Minibinder design against UPF0122 protein HG454_002255

The target was UPF0122 protein HG454_002255 from a Clostridiales bacterium.

Target sequence: MEEKIIYYGTLLELYGELLTDKQYSAIDKYYNMDLSLSEIAQEDKITRQAVRDNIKKAEEKLEFFESKLKLYKNFKKEDNIVSKLERNIINLTAKITTLSIDKYEKEKLDNTLKEIIKNVDSLKKI

Starting binder sequence: EEDEDDIDEEEIEEALASVEEKYKRGSGRGTIRALEILLELLDVLLEIFETNDGNPEVIEILKELRDTIKELRDIVEQ

Predicted starting complex, target first:
């Protein structure tokens, strides 16, 4: 459920301008505002089934747009790679602290690692 | 009546291109520069460790990082 909320919330951010106002409103209330189907139905003065249908149509459109552009898939792929980089940098730092390294080499290494961390931080998105 | 069009491929493709262009303008060049700087920094580290009886585990990690950064650069350049 939380993963689905994040997924459709992100798709809505990427592609929401391509939805009708009705579709946008329904899916935004459900996934971003955490309203129940009954609450949305009461607000919009339609049946609960009509709300479910609007959300389903919005989900289907968002999936269609994602199948064409793959913006979410590419974001997740990049995010996974950046996470792998961060993990490997942490592992590298831990191994370096256990090494007997000449004092002059250690200073150069520490400065280089600080630059690496700074550049990896600049890669984080969303 | 149905609000949704039968899919007009021209209108949809134009709308999708607009979204794609908007996304592309929001990233790319700064990311590539950062990745290239990272590759230069890793090459410096690799040379130090390979030339000075470096720890094989550290060298392996550095090579893996370099390959990962190259992969990310290729994805971003697409």
């Amino acid at each position: 459920m939380e993963e689905k909320i994040i997924y459709y919330g992100t798709l809505l951010e990427l592609y929401g301008e391509l939805l009708t106002d009705k579709q946008y409103s329904a899916i935004d209330k459900y996934y971003n505002m955490d309203l129940s189907l009954s609450e949305i139905a009461q607000e919009d003065k339609i049946t609960r089934q009509a709300v479910r249908d609007n959300i389903k149509k919005a989900e289907e459109k968002l999936e269609f747009f994602e199948s064409k552009l793959k913006l979410y898939k590419n974001f997740k792929k990049e995010d996974n790679i950046v996470s792998k980089l961060e993990r490997n940098i942490i592992n590298l730092t831990a191994k370096i602290t256990t090494l007997s390294i000449d004092k002059y080499e250690k200073e150069k290494l520490d400065n280089t690692l600080k630059e690496i961390i700074k550049n990896v931080d600049s890669l984080k998105k969303i | 009546e149905e609000d949704e069009d039968d899919i007009d491929e021209e209108e949809i493709e134009e709308a999708l291109a607009s979204v794609e262009e908007k996304y592309k303008r929001g990233s790319g060049r700064g990311t590539i520069r950062a990745l290239e700087i990272l590759l230069e920094l890793l090459d410096v580290l690799l040379e130090i460790f390979e030339t000075n009886d470096g720890n094989p585990e550290v060298i392996e990690i550095l090579k893996e990082l370099r390959d990962t950064i190259k992969e990310l650069r290729d994805i971003v350049e697409q």

All structures and effects reported here came from computational predictions of the complex, and none was measured.

1. The first variant made four replacements in the starting binder: L35→V, I37→Y, E64→K and L72→Y. Binder L35 had rested on target L123, I37 had grazed target N119, E64 had no steady contact, and L72 had lain against target E78 and I81. Predicted binding was about equivalent to that of the starting design, which remained the reference (the best design so far). The shorter V35 only brushed target L123, while Y72 reached it and kept the old leucine's partners. Y37 settled against target N119, and K64 grazed target N88. Binder E71 gained a salt bridge to target K84, but binder I12 lost target F64. Gains and losses may have cancelled.

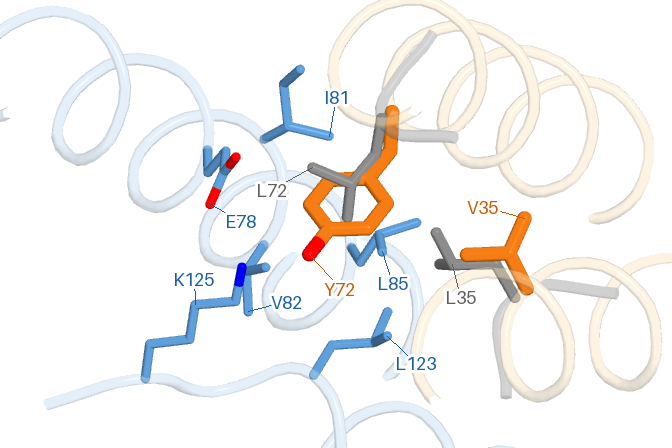
Binder L72→Y and L35→V near target E78, I81, L85 and L123, with old side chains in gray, new ones in orange and target residues in blue. The close-ups each come from a single predicted structure, whose polar contacts are dashed; the text follows the consensus of the predictions, so the two can differ.

2. Y23→I was made alone, in the binder's second helix, where the tyrosine had lain against target L71 and F75. With Y23→I, the binder was predicted to hold the target less avidly, and the reference stood. The variant could not be placed on the target with confidence, so its contacts were unknown. Isoleucine is hydrophobic too, but it is shorter and branches near the backbone, and it probably could not cover the surface that the flat ring had covered.

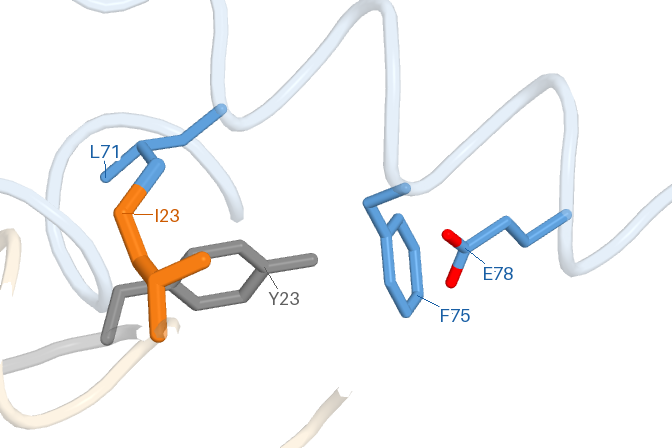
Binder Y23→I beside target L71, F75 and E78.

3. V19→H changed a second-helix residue that had sat among target Y15, E17, L18 and L69. All told, the V19→H variant was predicted to bind more strongly, and it became the reference. The histidine gave up target L69 but stayed against Y15, E17 and L18, and it formed hydrogen bonds to target E17 and the backbone of target L14. This patch offered polar partners beside its hydrophobic side chains. A ring able to pack and hydrogen-bond at once probably suited it better than valine, which can only pack.

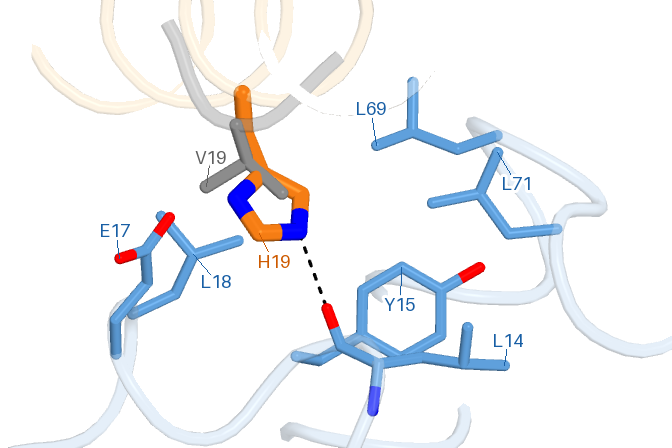
Binder V19→H among target L14, Y15, E17, L18 and L69.

4. F49→Y added a hydroxyl to a ring late in the binder's second helix that had rested on target L109. Against the reference, predicted binding was worse, and F49 was kept. No reliable binding arrangement emerged. One plausible explanation was that the hydroxyl crowded a hydrophobic site or was buried there without a hydrogen-bond partner.

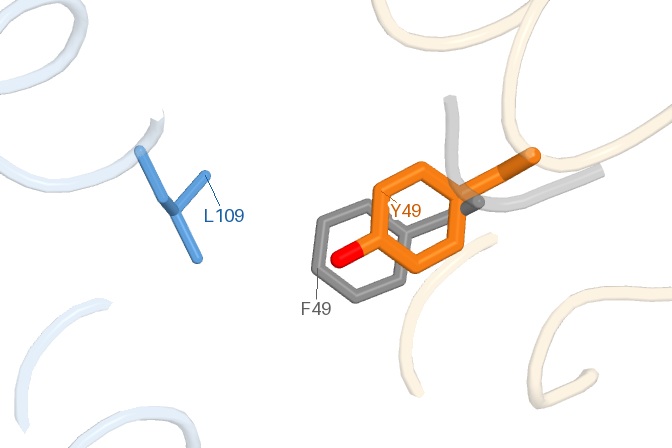
Binder F49→Y near target L109, with the variant superimposed on the earlier design's pose.

5. L16→K and A34→N were made together in the second helix. Binder L16 had nestled against target F65, K68 and L69, and A34 had touched target L123. With this pair, the binder was expected to bind less avidly, so neither replacement was kept. The model gave no dependable placement. Both replacements put polar groups against hydrophobic target residues, and the lysine also brought a positive charge near target K68. Either could have been responsible.

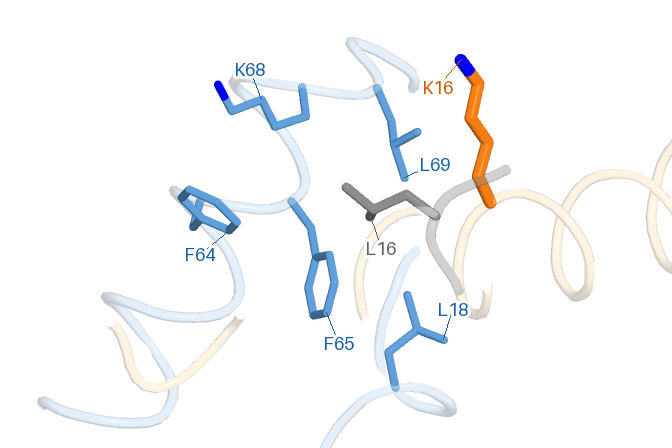
Binder L16→K beside target L18, F64, F65, K68 and L69.

6. The next variant combined D5→N with L16→E. Binder D5, in the first helix, had no steady target contact, while L16 lay against target F65, K68 and L69 as before. All told, the variant was predicted to bind more weakly and was set aside. Its position on the target was again uncertain. A glutamate might in principle have paired with target K68, yet variants with either charge at binder position 16 had now fared poorly. That suggested a need for a hydrophobic side chain, although neither replacement had been tested alone.

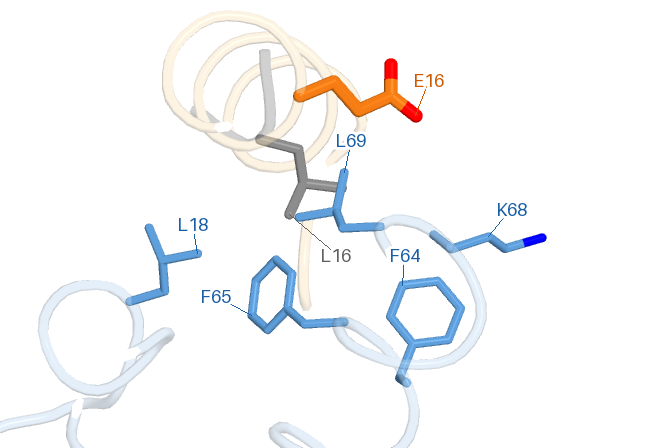
Binder L16→E beside target L18, F64, F65, K68 and L69.

7. I37→Q altered a second-helix residue that had only grazed target N119. The computed result was about equivalent to the reference, which was retained. The glutamine touched target N119 just as lightly. Elsewhere, binder L62 gained contact with target L92, and binder T31 lost target L123. Position 37 appeared to lie at the rim of the interface, where a polar side chain cost little.

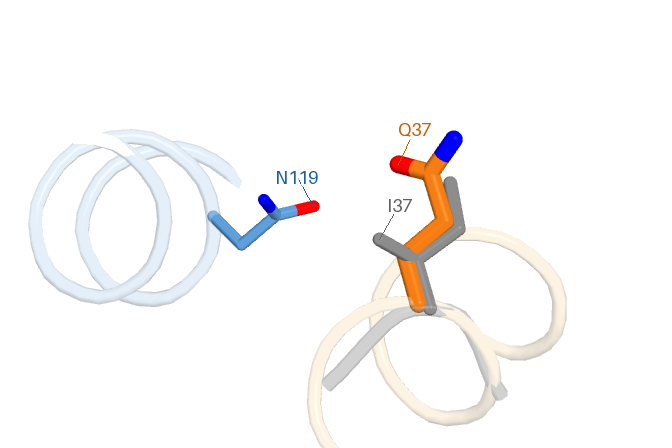
Binder I37→Q next to target N119.

8. E1→H and T31→K were introduced together. Binder E1, at the amino terminus, had no steady contact, and T31, in the second helix, had touched target L123. With these replacements, the binder was predicted to bind more avidly, and both entered the reference. H1 found no steady partner. K31 formed a salt bridge with target E78 and lay along target L123 and I126, while binder F49 and L62 picked up target L99 and L92, respectively. Lysine's hydrocarbon stem and charged tip matched this mixed surface, making it the likelier contributor, though the two replacements were not separated.

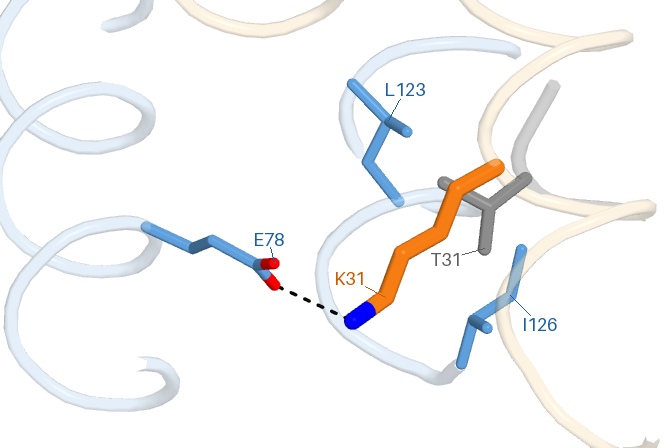
Binder T31→K with target E78, L123 and I126.

9. D5→W was paired with L41→I. Binder D5 had by then been brushing target T20 and K61, and L41, in the second helix, had pressed against target T112, E115 and I116. All told, the variant had weaker predicted binding, and the reference was unchanged. W5 spread over target K61, F64 and F65, but I41 no longer reached target T112. Binder I12, I37 and L38 also lost target F64, N119 and V120, respectively. The tryptophan may have displaced I12, or the isoleucine's different branching may have loosened the second helix's fit.

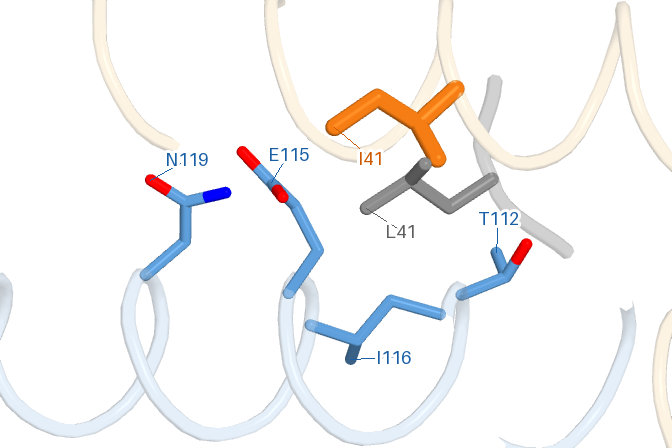
Binder L41→I against target T112, E115, I116 and N119.

10. This variant carried E4→K and S27→Y. Binder E4, in the first helix, had no steady partner in the reference, and S27, in the second, had grazed target I126. Predicted binding came out about equivalent, and neither replacement was carried forward. K4 made no steady contact, while Y27 lay against target E78 and I126 and hydrogen-bonded to E78. Binder K31 gained a hydrogen bond to the backbone of target L123 but lost I126, and binder H19 lost its packing against target E17. The tyrosine seemed largely to take over surface that K31 already used.

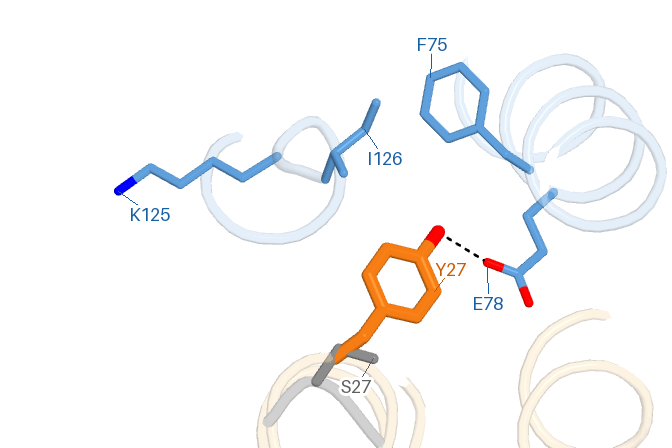
Binder S27→Y near target F75, E78, K125 and I126.

11. D5→E was combined with L72→I. Binder D5 had lightly touched target T20 and K61, and L72, in the third helix, had rested on target E78 and I81. With this pair, the binder was predicted to bind far less avidly, and the variant was dropped. E5 had no steady contact, and I72 kept only target I81. On the second helix, binder I37, L38 and L41 lost target N119, V120 and T112, respectively. That wider loosening may have mattered, but the contacts did not explain how such conservative replacements caused it, or which was responsible.

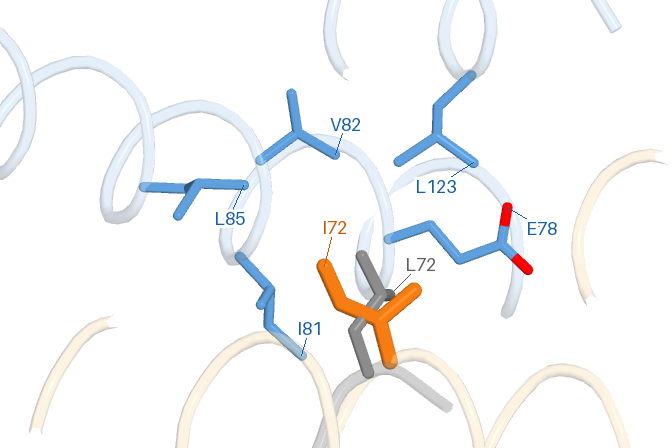
Binder L72→I near target E78, I81, V82, L85 and L123.

12. Four replacements were made at once: A34→G, I37→V, L45→F and T68→V. Binder A34 had touched target L123, and I37 target N119. Binder L45 had lain against target L109, T112 and I116, and T68 against target K84 and L85. All told, the variant was predicted to bind more weakly and was not kept. F45 added target L92, I96 and L113 to the leucine's partners, and V68 kept the threonine's. G34 left target L123, and both it and V37 merely skimmed target N119. Binder K31 lost target I126, and binder E57 lost its packing against target K95. The larger ring may have wedged the surfaces apart, or the smaller residues at 34 and 37 may have given up too much contact.

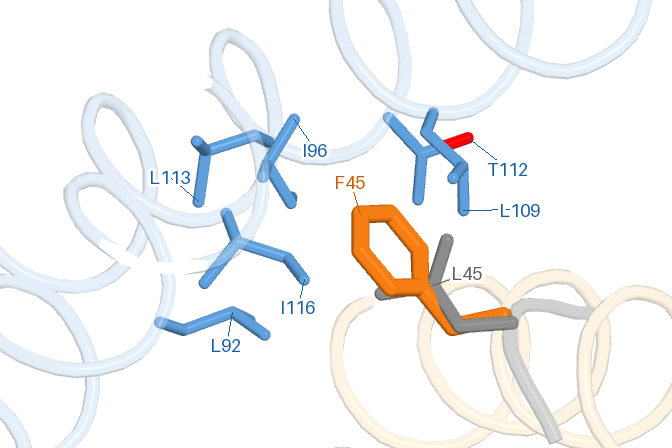
Binder L45→F among target L92, I96, L109, T112, L113 and I116.

13. I48→Y and T68→G came next. Binder I48, in the second helix, had touched target K108, and T68, in the third, had rested on target K84 and L85. Against the reference, predicted binding was better, and both replacements were carried forward. Y48 lay against target L109, which binder L45 no longer contacted, and G68 only skimmed target I81 and L85. The ring may have covered L109 more effectively, or removing the threonine side chain may have let the helices settle together. Glycine usually destabilizes a helix, and the contacts offered no clear explanation for the gain.

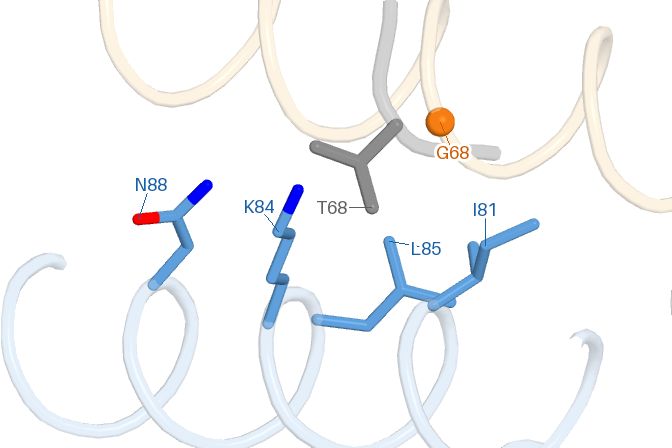
Binder T68→G facing target I81, K84, L85 and N88.

14. This variant brought together E2→V, E20→K, V58→I and L72→I. Binder E2 had no steady contact, and E20 had touched target L69. In the third helix, V58 had grazed target L92, K95 and L99, and L72 had lain against target E78 and I81. With these four replacements, the binder was expected to bind more avidly, and it became the reference. V2 remained without a steady partner, K20 stayed on target L69, and I72 again kept only target I81. The larger I58 sat firmly against target K95 and L99, a plausible but unisolated source of the gain. Binder K31 also hydrogen-bonded to the backbone of target K125, and binder I75 reached target N74. Since L72→I had also appeared in variant 11, that steep predicted loss probably reflected D5→E or the surrounding sequence.

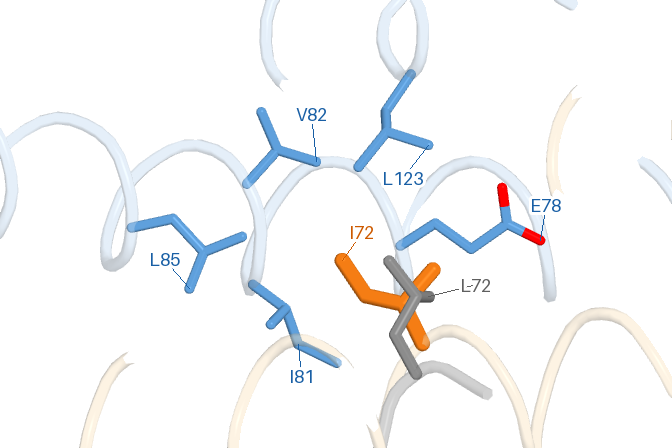
Binder L72→I beside target E78, I81, V82, L85 and L123.

15. I37→K was paired with L65→M. Binder I37 had rested on target N119, and L65, in the third helix, on target L85, N88 and I89. All told, the variant was predicted to bind about as well as the reference, which stayed in place. K37 kept target N119 and formed a salt bridge with target E115. M65 lost target I89, while binder I72 gained target E78. An exposed salt bridge competes with water and may have added little, or its benefit may have been offset by the methionine's looser fit.

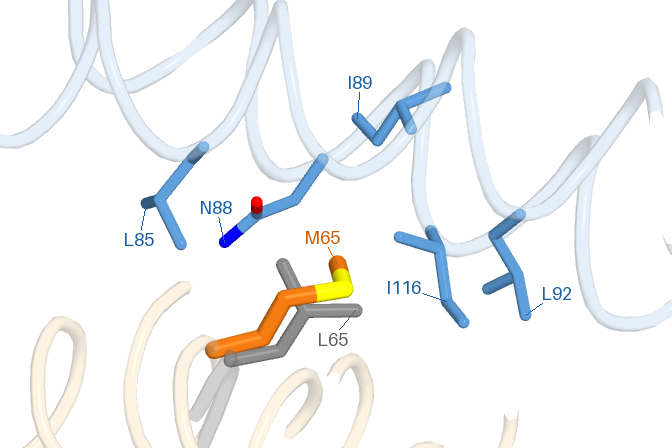
Binder L65→M among target L85, N88, I89, L92 and I116.

16. I37→K was then combined with V44→I, both in the second helix. Binder I37 had touched target N119, and V44 had no steady contact. The computed outcome was about equivalent to the reference, and neither replacement was adopted. K37 lay against target N119 without the salt bridge, I44 found no steady partner, and binder I72 again picked up target E78. The pairing with target E115 therefore looked unreliable, consistent with a tolerant rim position at 37.

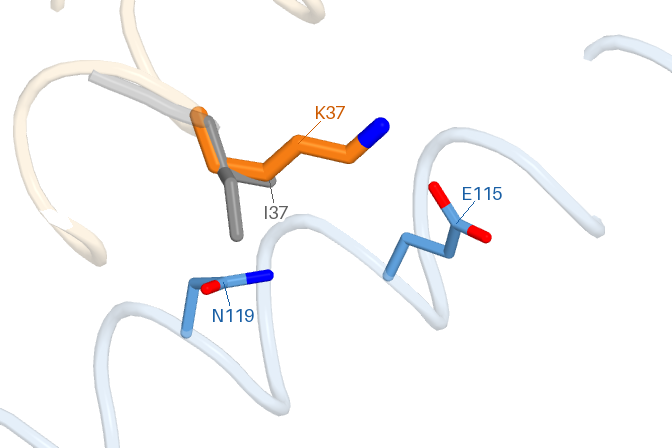
Binder I37→K near target E115 and N119.

The best design overall was variant 14, predicted to bind far better than the start and with a confidently modelled interface. It carried E1→H, E2→V, V19→H, E20→K, T31→K, I48→Y, V58→I, T68→G and L72→I.

Final binder sequence: HVDEDDIDEEEIEEALASHKEKYKRGSGRGKIRALEILLELLDVLLEYFETNDGNPEIIEILKELRDGIKEIRDIVEQ

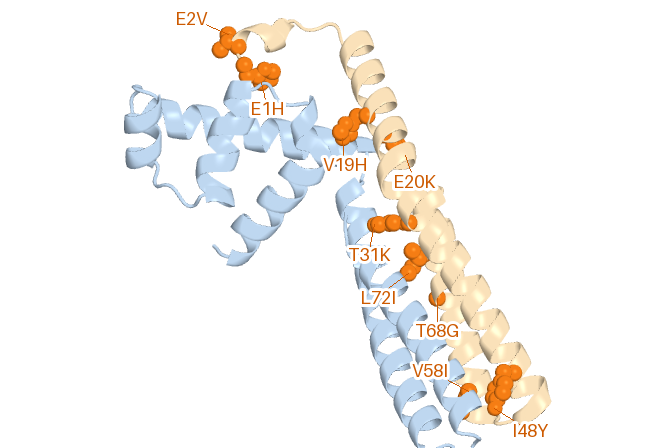
The whole final complex, with the target in pale blue, the binder in pale orange and side chains that differ from the start as orange spheres.

The predictions favored a broad hydrophobic interface carried by the binder's second and third helices. Binder L16 covered target F65 and L69, Y23 covered target L14 and L71, and F49 met target I96, L99 and L109. Binder L38, L41 and L45 ran along the target helix bearing T112, I116 and V120. The aliphatic residues at binder positions 58, 61, 62, 65 and 69 lined the target stretch from L85 to L99.

At mixed surfaces, the predictions favored side chains that could both pack and make polar contacts. Histidine at binder position 19, hydrogen-bonded to the backbone of target L14, was the only gain isolated by a single replacement. Lysine at 31, paired with target E78, arrived with another replacement, as did tyrosine at 48 and isoleucine at 58. Binder position 37 appeared to accept several kinds of side chain.

The predictions argued most directly against exchanging the binder's Y23 ring for isoleucine or adding a hydroxyl to F49. Less certainly, they disfavored a charge at binder position 16 and the combinations that altered D5, L41 or L45. Extra contacts from a bulky residue brought no predicted benefit in variants that lost established packing elsewhere.